# Tuning a minibinder against OpuAA

OpuAA is the ATP-binding protein of a glycine betaine transporter. The target here comes from Clostridia, and its sequence may represent just one domain of the protein.

The binding site combines helices rich in arginine and lysine with a loop that offers hydrophobic side chains and exposed backbone. A 65-residue minibinder meets it with its second and third helices and the loop between them.

Target sequence: MNTVIEGKDINVKSRERVLLDVKRIGLNKGEIFAVIGPNGAGKSTLLRVMALLQVPQRGEIYFKGEKVARKDRVRIRRKMAVVFQEPLFLNATVLENITLGLKIRGVNQRVAMEKAEYWLERFKAEKLSNRWARSLSGGEAQRVSLARAFALEPEVLFLDEPFSNLDVFIRESLIADFFEALKTTGITTLFITHDLEEVLLFANRVMVLMGGKVVQEGTPLELVENPLTDELKRFIQAWERSKAKMLHLL

Starting binder: SMKEELKAFVYRKLKDPEKREEAIKVADHSEVVSPGGKPSPEEIYYFAKYIMDHFFEWVDQLANQ

Computed backbone of the complex, before any changes:
Amino acid sequence: MNTVIEGKDINVKSRERVLLDVKRIGLNKGEIFAVIGPNGAGKSTLLRVMALLQVPQRGEIYFKGEKVARKDRVRIRRKMAVVFQEPLFLNATVLENITLGLKIRGVNQRVAMEKAEYWLERFKAEKLSNRWARSLSGGEAQRVSLARAFALEPEVLFLDEPFSNLDVFIRESLIADFFEALKTTGITTLFITHDLEEVLLFANRVMVLMGGKVVQEGTPLELVENPLTDELKRFIQAWERSKAKMLHLL
Amino acid sequence: SMKEELKAFVYRKLKDPEKREEAIKVADHSEVVSPGGKPSPEEIYYFAKYIMDHFFEWVDQLANQ
Repeated sequence: MNTVIEGKDINVKSRERVLLDVKRIGLNKGEIFAVIGPNGAGKSTLLRVMALLQVPQRGEIYFKGEKVARKDRVRIRRKMAVVFQEPLFLNATVLENITLGLKIRGVNQRVAMEKAEYWLERFKAEKLSNRWARSLSGGEAQRVSLARAFALEPEVLFLDEPFSNLDVFIRESLIADFFEALKTTGITTLFITHDLEEVLLFANRVMVLMGGKVVQEGTPLELVENPLTDELKRFIQAWERSKAKMLHLL
Repeated sequence: SMKEELKAFVYRKLKDPEKREEAIKVADHSEVVSPGGKPSPEEIYYFAKYIMDHFFEWVDQLANQ
């Protein structure tokens, strides 16, 4: 079928505490898959396991139907891109931060430069290319971080709360640019968010994690209209009240 | 430090001076910065791990050319 990456029987522990116990998670080609849940639910751990950054205590990862052996993890991870919640860079220029990842993947310098400039422009960050990464503002850093991820042209993109630390005007502009990039590239994506608006805007499927376990999975509409737990129902109701309050103030 | 670890790996694995110089240039940029925020120790760890793993495999590929 069209499953690009799949995790089966994933279990992660830290000493005595179970952080994840997920029977199955799978992303189909072109799917935009959201993971939501309270802090401490295991969302970032799940992202790191699926992105081959963290080895689970139990379970297997499959990439394009083939089990990922330990020796193949870095090679397969080169087909992926990860965006962390806090933008992180090497102490180098913006352009160098983007072209390095392409060089490591075998892209020659001229082509790497062209890809970097193209994606910086797509994220309205082309004027930052010669800036030192350490000099960027938070909004600038996040734009560059997203441009870097797309410049890799990954088969799977992983994002950990990519918009949560931005003021509202920067966030809205960046969300629009990101959505357009996803539409035009069709990259298979897993993203973590706490914001139902982002889920409703981007996601084809959503998974709800609580206490390291999947409590519901389905379409965003199914989640909103038929929440399976009282906790999820209360979360959705709180979100709806917040949106209604904002609209009445307008 | 991560920079020192990367450089040591380069000198151990690569004999060709041109390949060494190229890889050392990359290693010299290996300090992690976070201009817009306060990353958690876990975020820093996994970002650094991501860079180091890819760097090590890239150097191995250079050595086998």

Every verdict on binding comes from scoring a predicted complex, so structures and outcomes alike are computed rather than measured. Each candidate carries mutations in the binder and is ranked against the template, meaning the best design so far.

## 1. What does Val32→Met + Tyr46→Met do?

In the binder's loop, Val32 rests on target Leu88. Tyr46, in helix 3, lies against target Arg48, Leu53 and Phe84 and hydrogen-bonds to Gln54. The predicted effect is negative. Met32 only grazes target Phe89 and Met46 loses Gln54, so either mutation could be responsible.

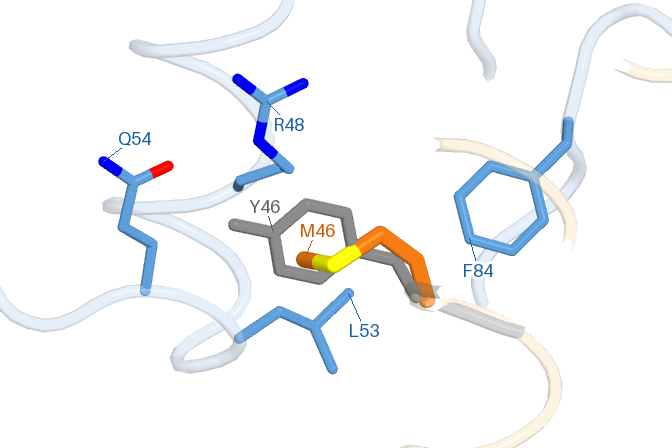
Tyr46→Met beside target Arg48, Leu53, Gln54 and Phe84, with the old side chain gray, the new one orange and target residues blue. In every panel, a dashed line is a polar contact in that particular model; the discussion ignores those that don't recur across predictions.

## 2. How does Glu22→Met fare?

Glu22, in helix 2, forms a salt bridge with target Lys103. This candidate is predicted to bind more weakly. Methionine finds no lasting partner, and the missing charge pair is the likely cost.

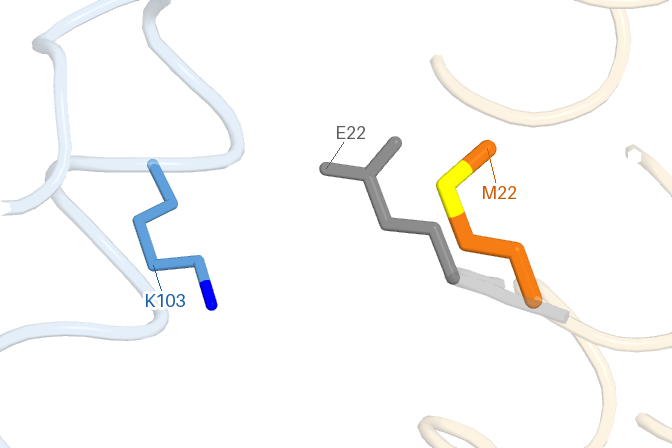
Glu22→Met beside target Lys103.

## 3. What about Glu22→Trp + Glu31→Arg?

Glu22 pairs with target Lys103, while the loop's Glu31 hydrogen-bonds to target Asn91, including backbone to backbone. Replacing both is expected to hurt badly. The binder has no reliable modelled position, so its contacts cannot be read. Removing two acids may suit this basic site poorly.

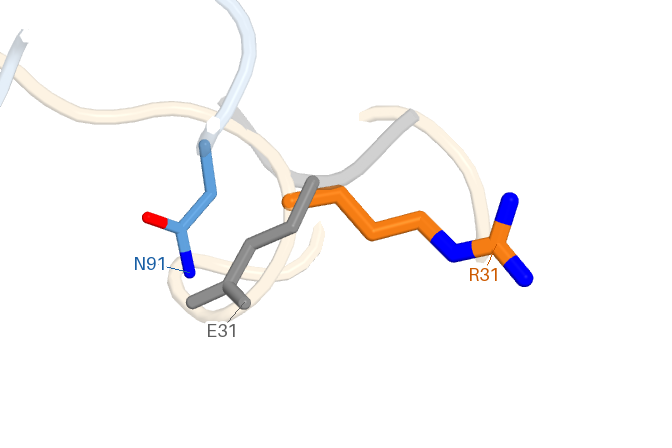
Glu31→Arg beside target Asn91.

## 4. What follows from Val32→Ser + Asp53→Gln?

Val32 touches target Leu88, and Asp53 in helix 3 meets target Val74 and forms a salt bridge with Arg77. The candidate is far inferior by the score. Its placement is uncertain, though giving up both a hydrophobic contact and a charge pair is a plausible cause.

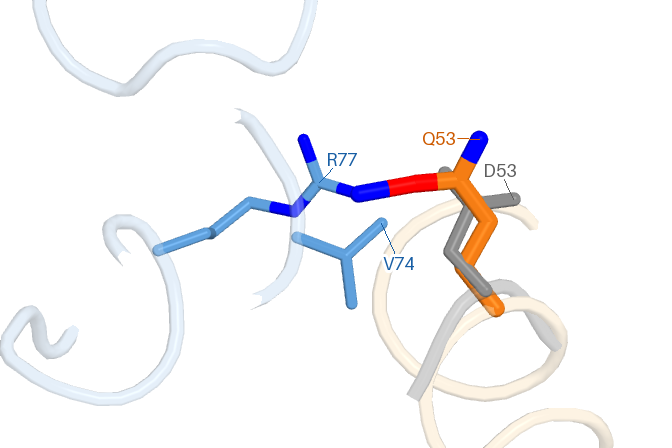
Asp53→Gln with target Val74 and Arg77.

## 5. Where does Glu57→Leu + Gln61→Glu rank?

In helix 3, Glu57 touches target Val74, bonds to the Arg75 backbone and pairs with Arg78. Gln61 only brushes target Arg78 and Ile104. The mutations are predicted to strengthen binding greatly, and both enter the template.

Leu57 lies against target Val74, Arg75 and Arg78, while Glu61 takes over the salt bridge. Arginine has a greasy stem and a charged tip, so this division of labor may suit it, although neither mutation is tested alone.

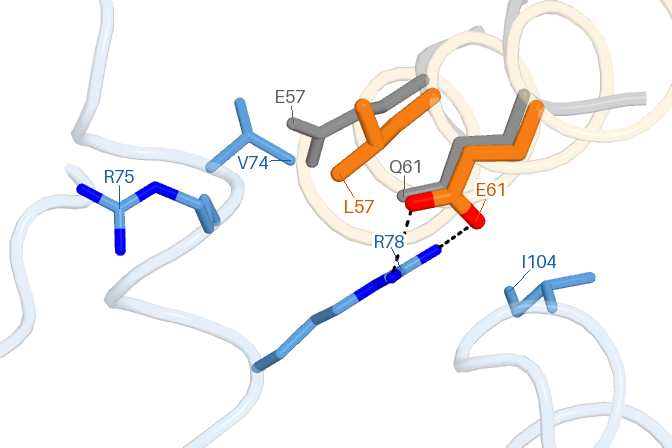
Glu57→Leu + Gln61→Glu with target Val74, Arg75, Arg78 and Ile104.

## 6. What happens with Gly36→Tyr + Trp58→Asp?

The loop's Gly36 has no consistent partner, whereas Trp58 in helix 3 covers target Lys103 and Ile104 and bonds to the Lys103 backbone. The predicted effect is strongly negative, and no dependable arrangement emerges. Losing the large ring may be costly, but tyrosine could also disturb the loop.

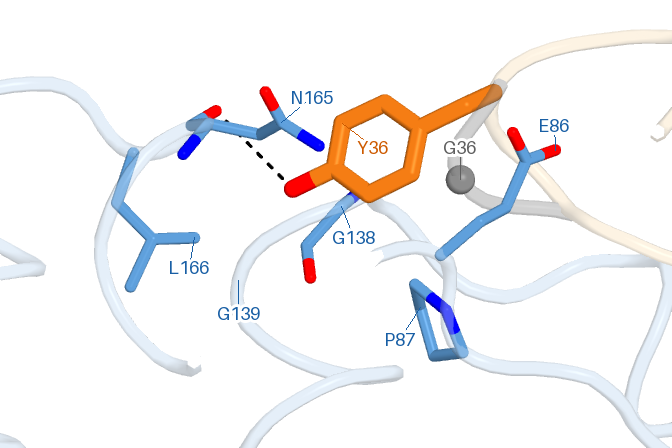
Gly36→Tyr near target Glu86, Pro87, Gly138 and Asn165.

## 7. How does Gly36→Ser + Pro39→Ala compare?

Gly36 makes no steady contact, and nearby Pro39 sits on target Glu86 and Leu88. This candidate is predicted to bind more tightly and becomes the template. Ser36 hydrogen-bonds to target Glu86, Ala39 keeps the Leu88 contact, and binder Glu31 gains a salt bridge with target Arg134. These gains may outweigh the contacts lost at binder Ser34 and Pro35.

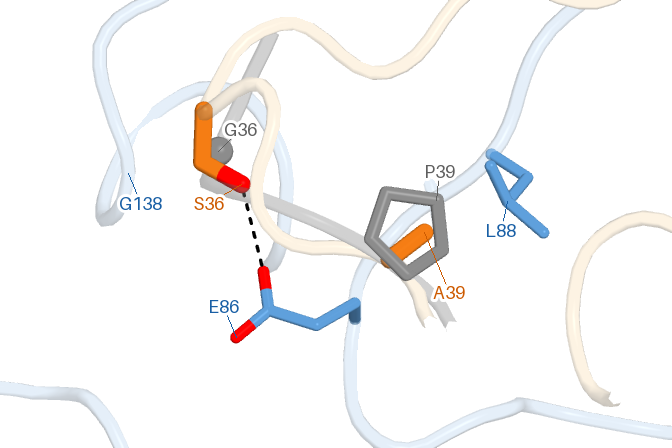
Gly36→Ser + Pro39→Ala with target Glu86, Leu88 and Gly138.

## 8. What comes of His29→Met + His54→Asp?

His29, in helix 2, touches target Ala92 and Leu100 and shares a backbone bond with Asn91. His54, in helix 3, sits among target Val74, Arg77, Arg78 and Ile104. Predicted binding hardly moves, so the template stays. Met29 keeps the backbone bond, while Asp54 trades its packing for salt bridges with target Arg78 and Arg105, perhaps an even exchange.

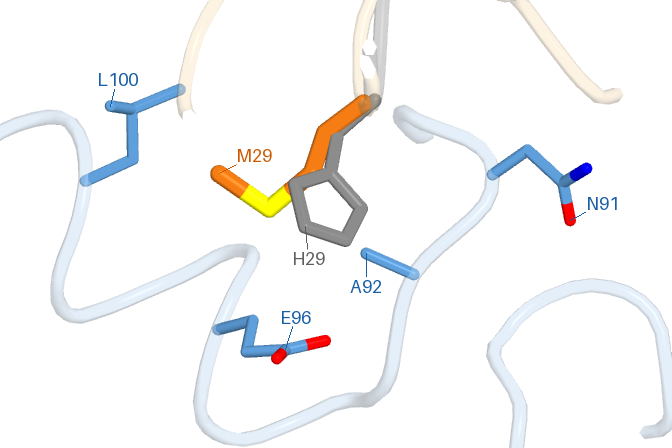
His29→Met with target Asn91, Ala92, Glu96 and Leu100.

## 9. What does Tyr50→Asp do?

Tyr50, in helix 3, leans on target Leu53 and Arg77 and hydrogen-bonds to Arg105. The mutation is expected to help and joins the template. Asp50 still touches target Leu53 and now forms salt bridges with both arginines. A compact acid probably complements these two positive charges better than a neutral ring does.

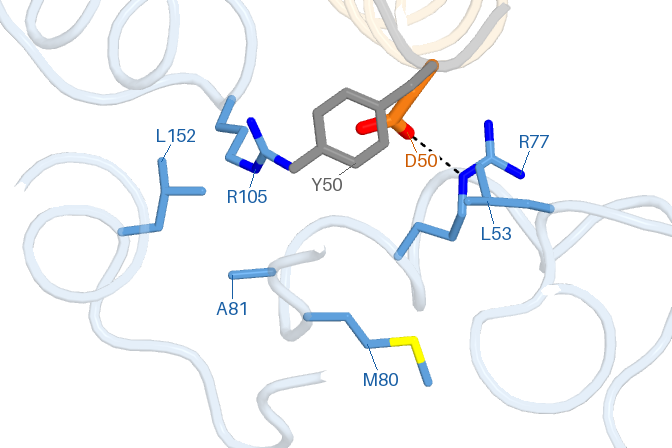
Tyr50→Asp among target residues including Leu53, Arg77 and Arg105.

## 10. How does Lys38→His fare?

Lys38, in the loop, rests against target Glu86. The predicted effect is neutral, and lysine stays. Histidine makes the same contact, suggesting that a full positive charge matters little here.

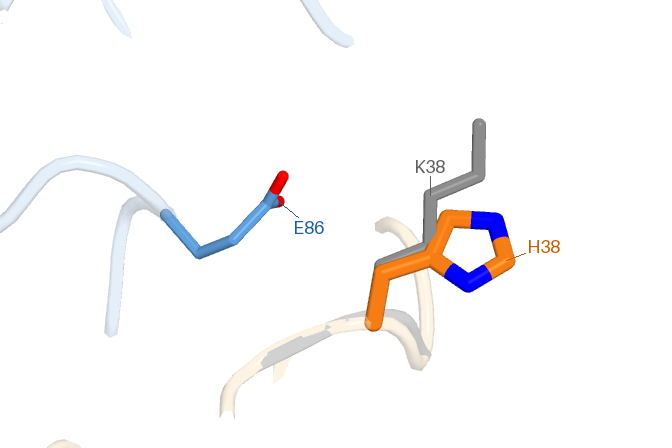
Lys38→His beside target Glu86.

## 11. What about His54→Gln?

His54 now contacts target Val74, Arg77, Arg78, Ile104 and Arg105. The candidate scores about level with the template and is not adopted. Gln54 hydrogen-bonds to target Arg78 and the Val74 backbone, which may offset its reduced packing.

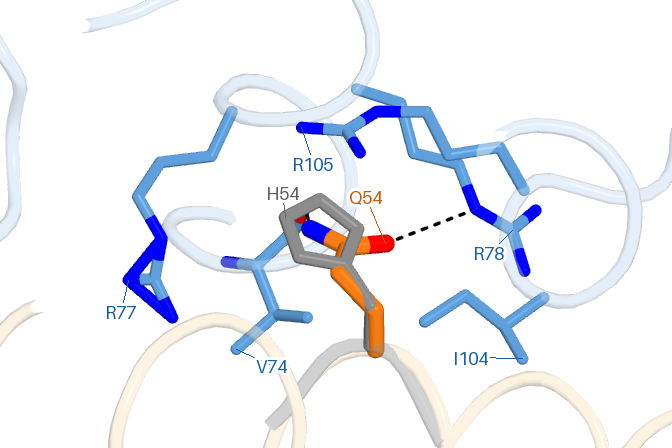
His54→Gln with target Val74, Arg77, Arg78, Ile104 and Arg105.

## 12. Where does Val26→Trp + Trp58→Ile rank?

Val26, in helix 2, nestles against target Leu100 and Lys103, while Trp58 covers Lys103 and Ile104. The pair is predicted to weaken binding sharply. Both new side chains reach target Ile104, but neither holds Lys103. Binder Glu22 also loses its salt bridge and His29 its backbone bond, hinting that the relocated bulk displaces helix 2.

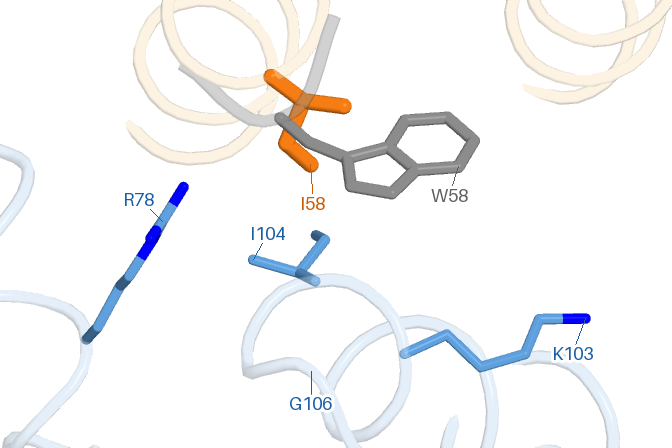
Trp58→Ile with target Arg78, Lys103, Ile104 and Gly106.

## 13. What follows from Ile44→Leu + Leu57→Ala?

In helix 3, Ile44 touches target Leu88, and Leu57 meets target Val74, Arg75 and Arg78. Little change in binding is expected, and the template stands. Leu44 preserves its contact, while Ala57 scarcely reaches the target. Leucine's packing at 57 therefore seems dispensable.

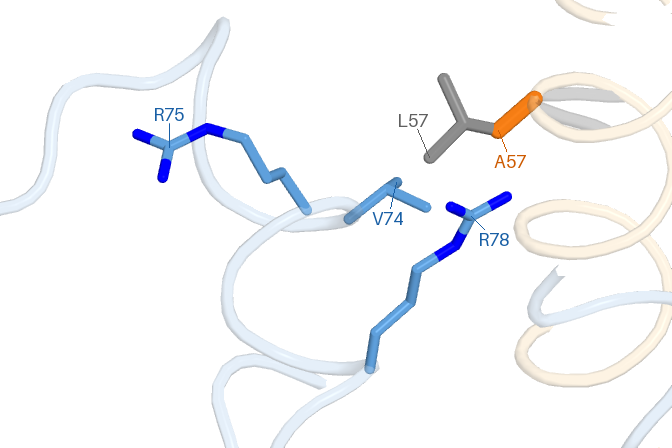
Leu57→Ala with target Val74, Arg75 and Arg78.

## 14. How does His54→Tyr + Leu57→Glu compare?

His54 and Leu57 both lie against the target patch around Val74 and Arg78. By the score, this candidate is inferior. Yet Tyr54 adds hydrogen bonds to target Arg105 and the Arg77 backbone, and Glu57 pairs with Arg78. The contacts do not readily explain the decline.

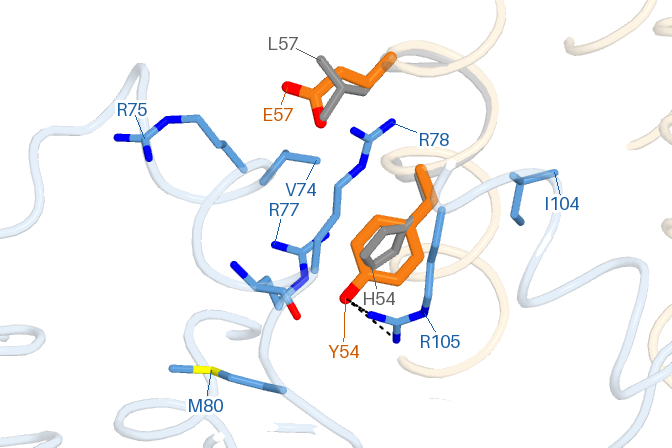
His54→Tyr + Leu57→Glu near target Val74, Arg77, Arg78 and Arg105.

## 15. What happens with Val33→Trp + Pro35→Phe?

Both loop residues touch target Phe89 and Arg134, and Val33 bonds to Phe89 backbone to backbone. The mutations are expected to hurt. Trp33 keeps that bond and Phe35 reaches a new target patch around Pro87 and Leu136, but binder His29, Val32 and Lys38 each lose a contact. The large rings may pull the loop out of its seat.

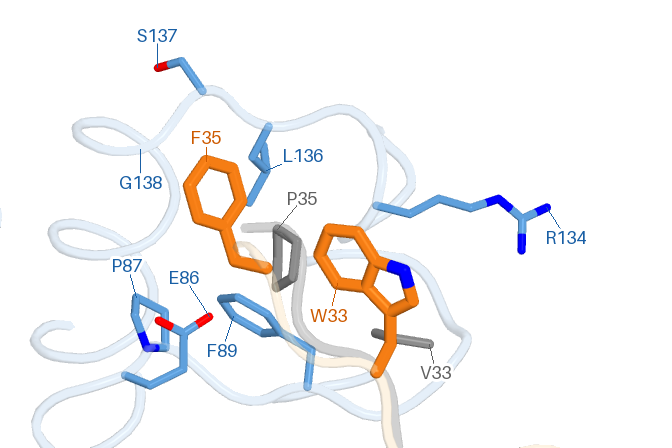
Val33→Trp + Pro35→Phe near target Pro87, Phe89, Arg134 and Leu136.

## 16. What comes of Val33→Met + Lys38→Asn?

Val33 lies along target Phe89, Asn91 and Arg134, and Lys38 touches target Glu86. Computed binding is essentially unchanged, so neither mutation is kept. Both replacements retain those partners, and the surviving backbone bond to Phe89 may help explain the tolerance.

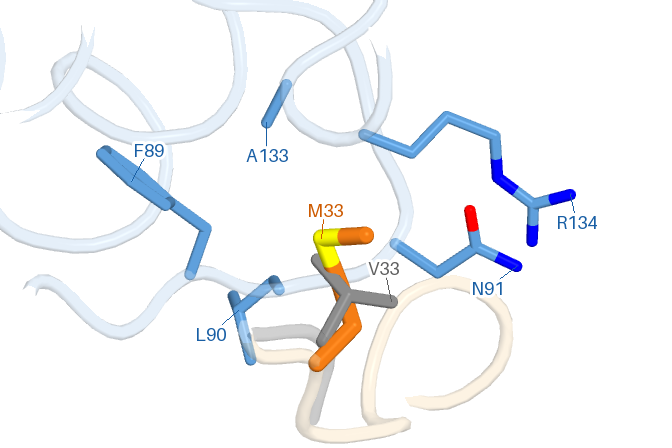
Val33→Met near target Phe89, Asn91, Ala133 and Arg134.

## 17. What does Ile44→Thr + His54→Gln do?

Ile44 contacts target Leu88, while His54 sits among target Val74, Ile104 and the neighboring arginines. The prediction is roughly a tie, leaving the template in place. Thr44 only skims Leu88, and Gln54 again bonds to Arg78 and the Val74 backbone. The packing at 44 appears to be a minor contribution.

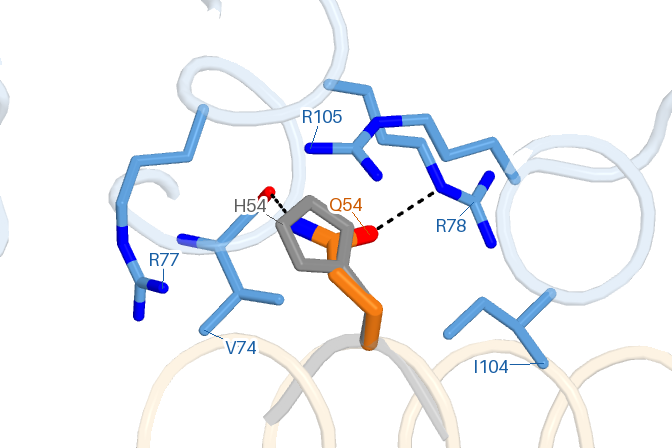
His54→Gln amid target Val74, Arg77, Arg78, Ile104 and Arg105.

## What does this target want from a binder?

Candidate 9 is the best overall and is predicted to bind far more tightly than the start. It carries Gly36→Ser + Pro39→Ala + Tyr50→Asp + Glu57→Leu + Gln61→Glu.

Final binder: SMKEELKAFVYRKLKDPEKREEAIKVADHSEVVSPSGKASPEEIYYFAKDIMDHFFLWVDELANQ

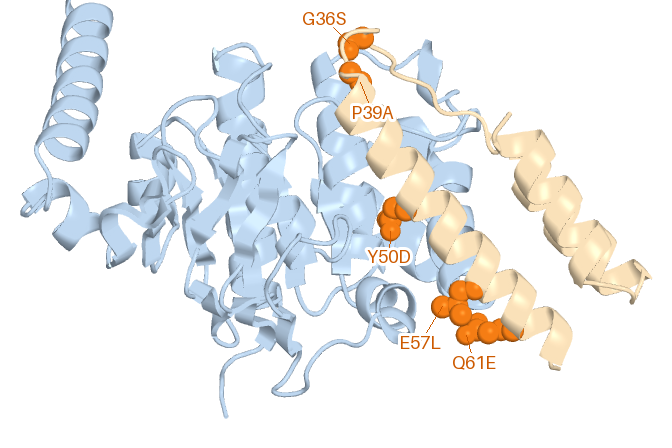
The final complex, with the target pale blue, the binder pale orange and side chains that differ from the start as orange spheres.

The predictions favor acids placed against the target's basic residues: Glu22 at Lys103, Asp50 between Arg77 and Arg105, Asp53 at Arg77 and Glu61 at Arg78. Single mutations support the first two, while the others rest on paired changes.

They also favor keeping the hydrophobic contacts, with binder Val26 and Trp58 around target Lys103, Tyr46 and the untested Phe47 on Phe84, and Val32 on Leu88. The binder's loop does best with its backbone bonds to target Phe89 and Asn91 intact and with small residues, serine and alanine, at 36 and 39.

Binder positions 38, 44, 54 and 57 tolerate some variation, although Tyr54 together with Glu57 scores lower. The predictions argue against removing the acid at 22, shrinking Trp58 or adding bulky rings to helix 2 and the loop, with the latter two warnings drawn only from paired mutations.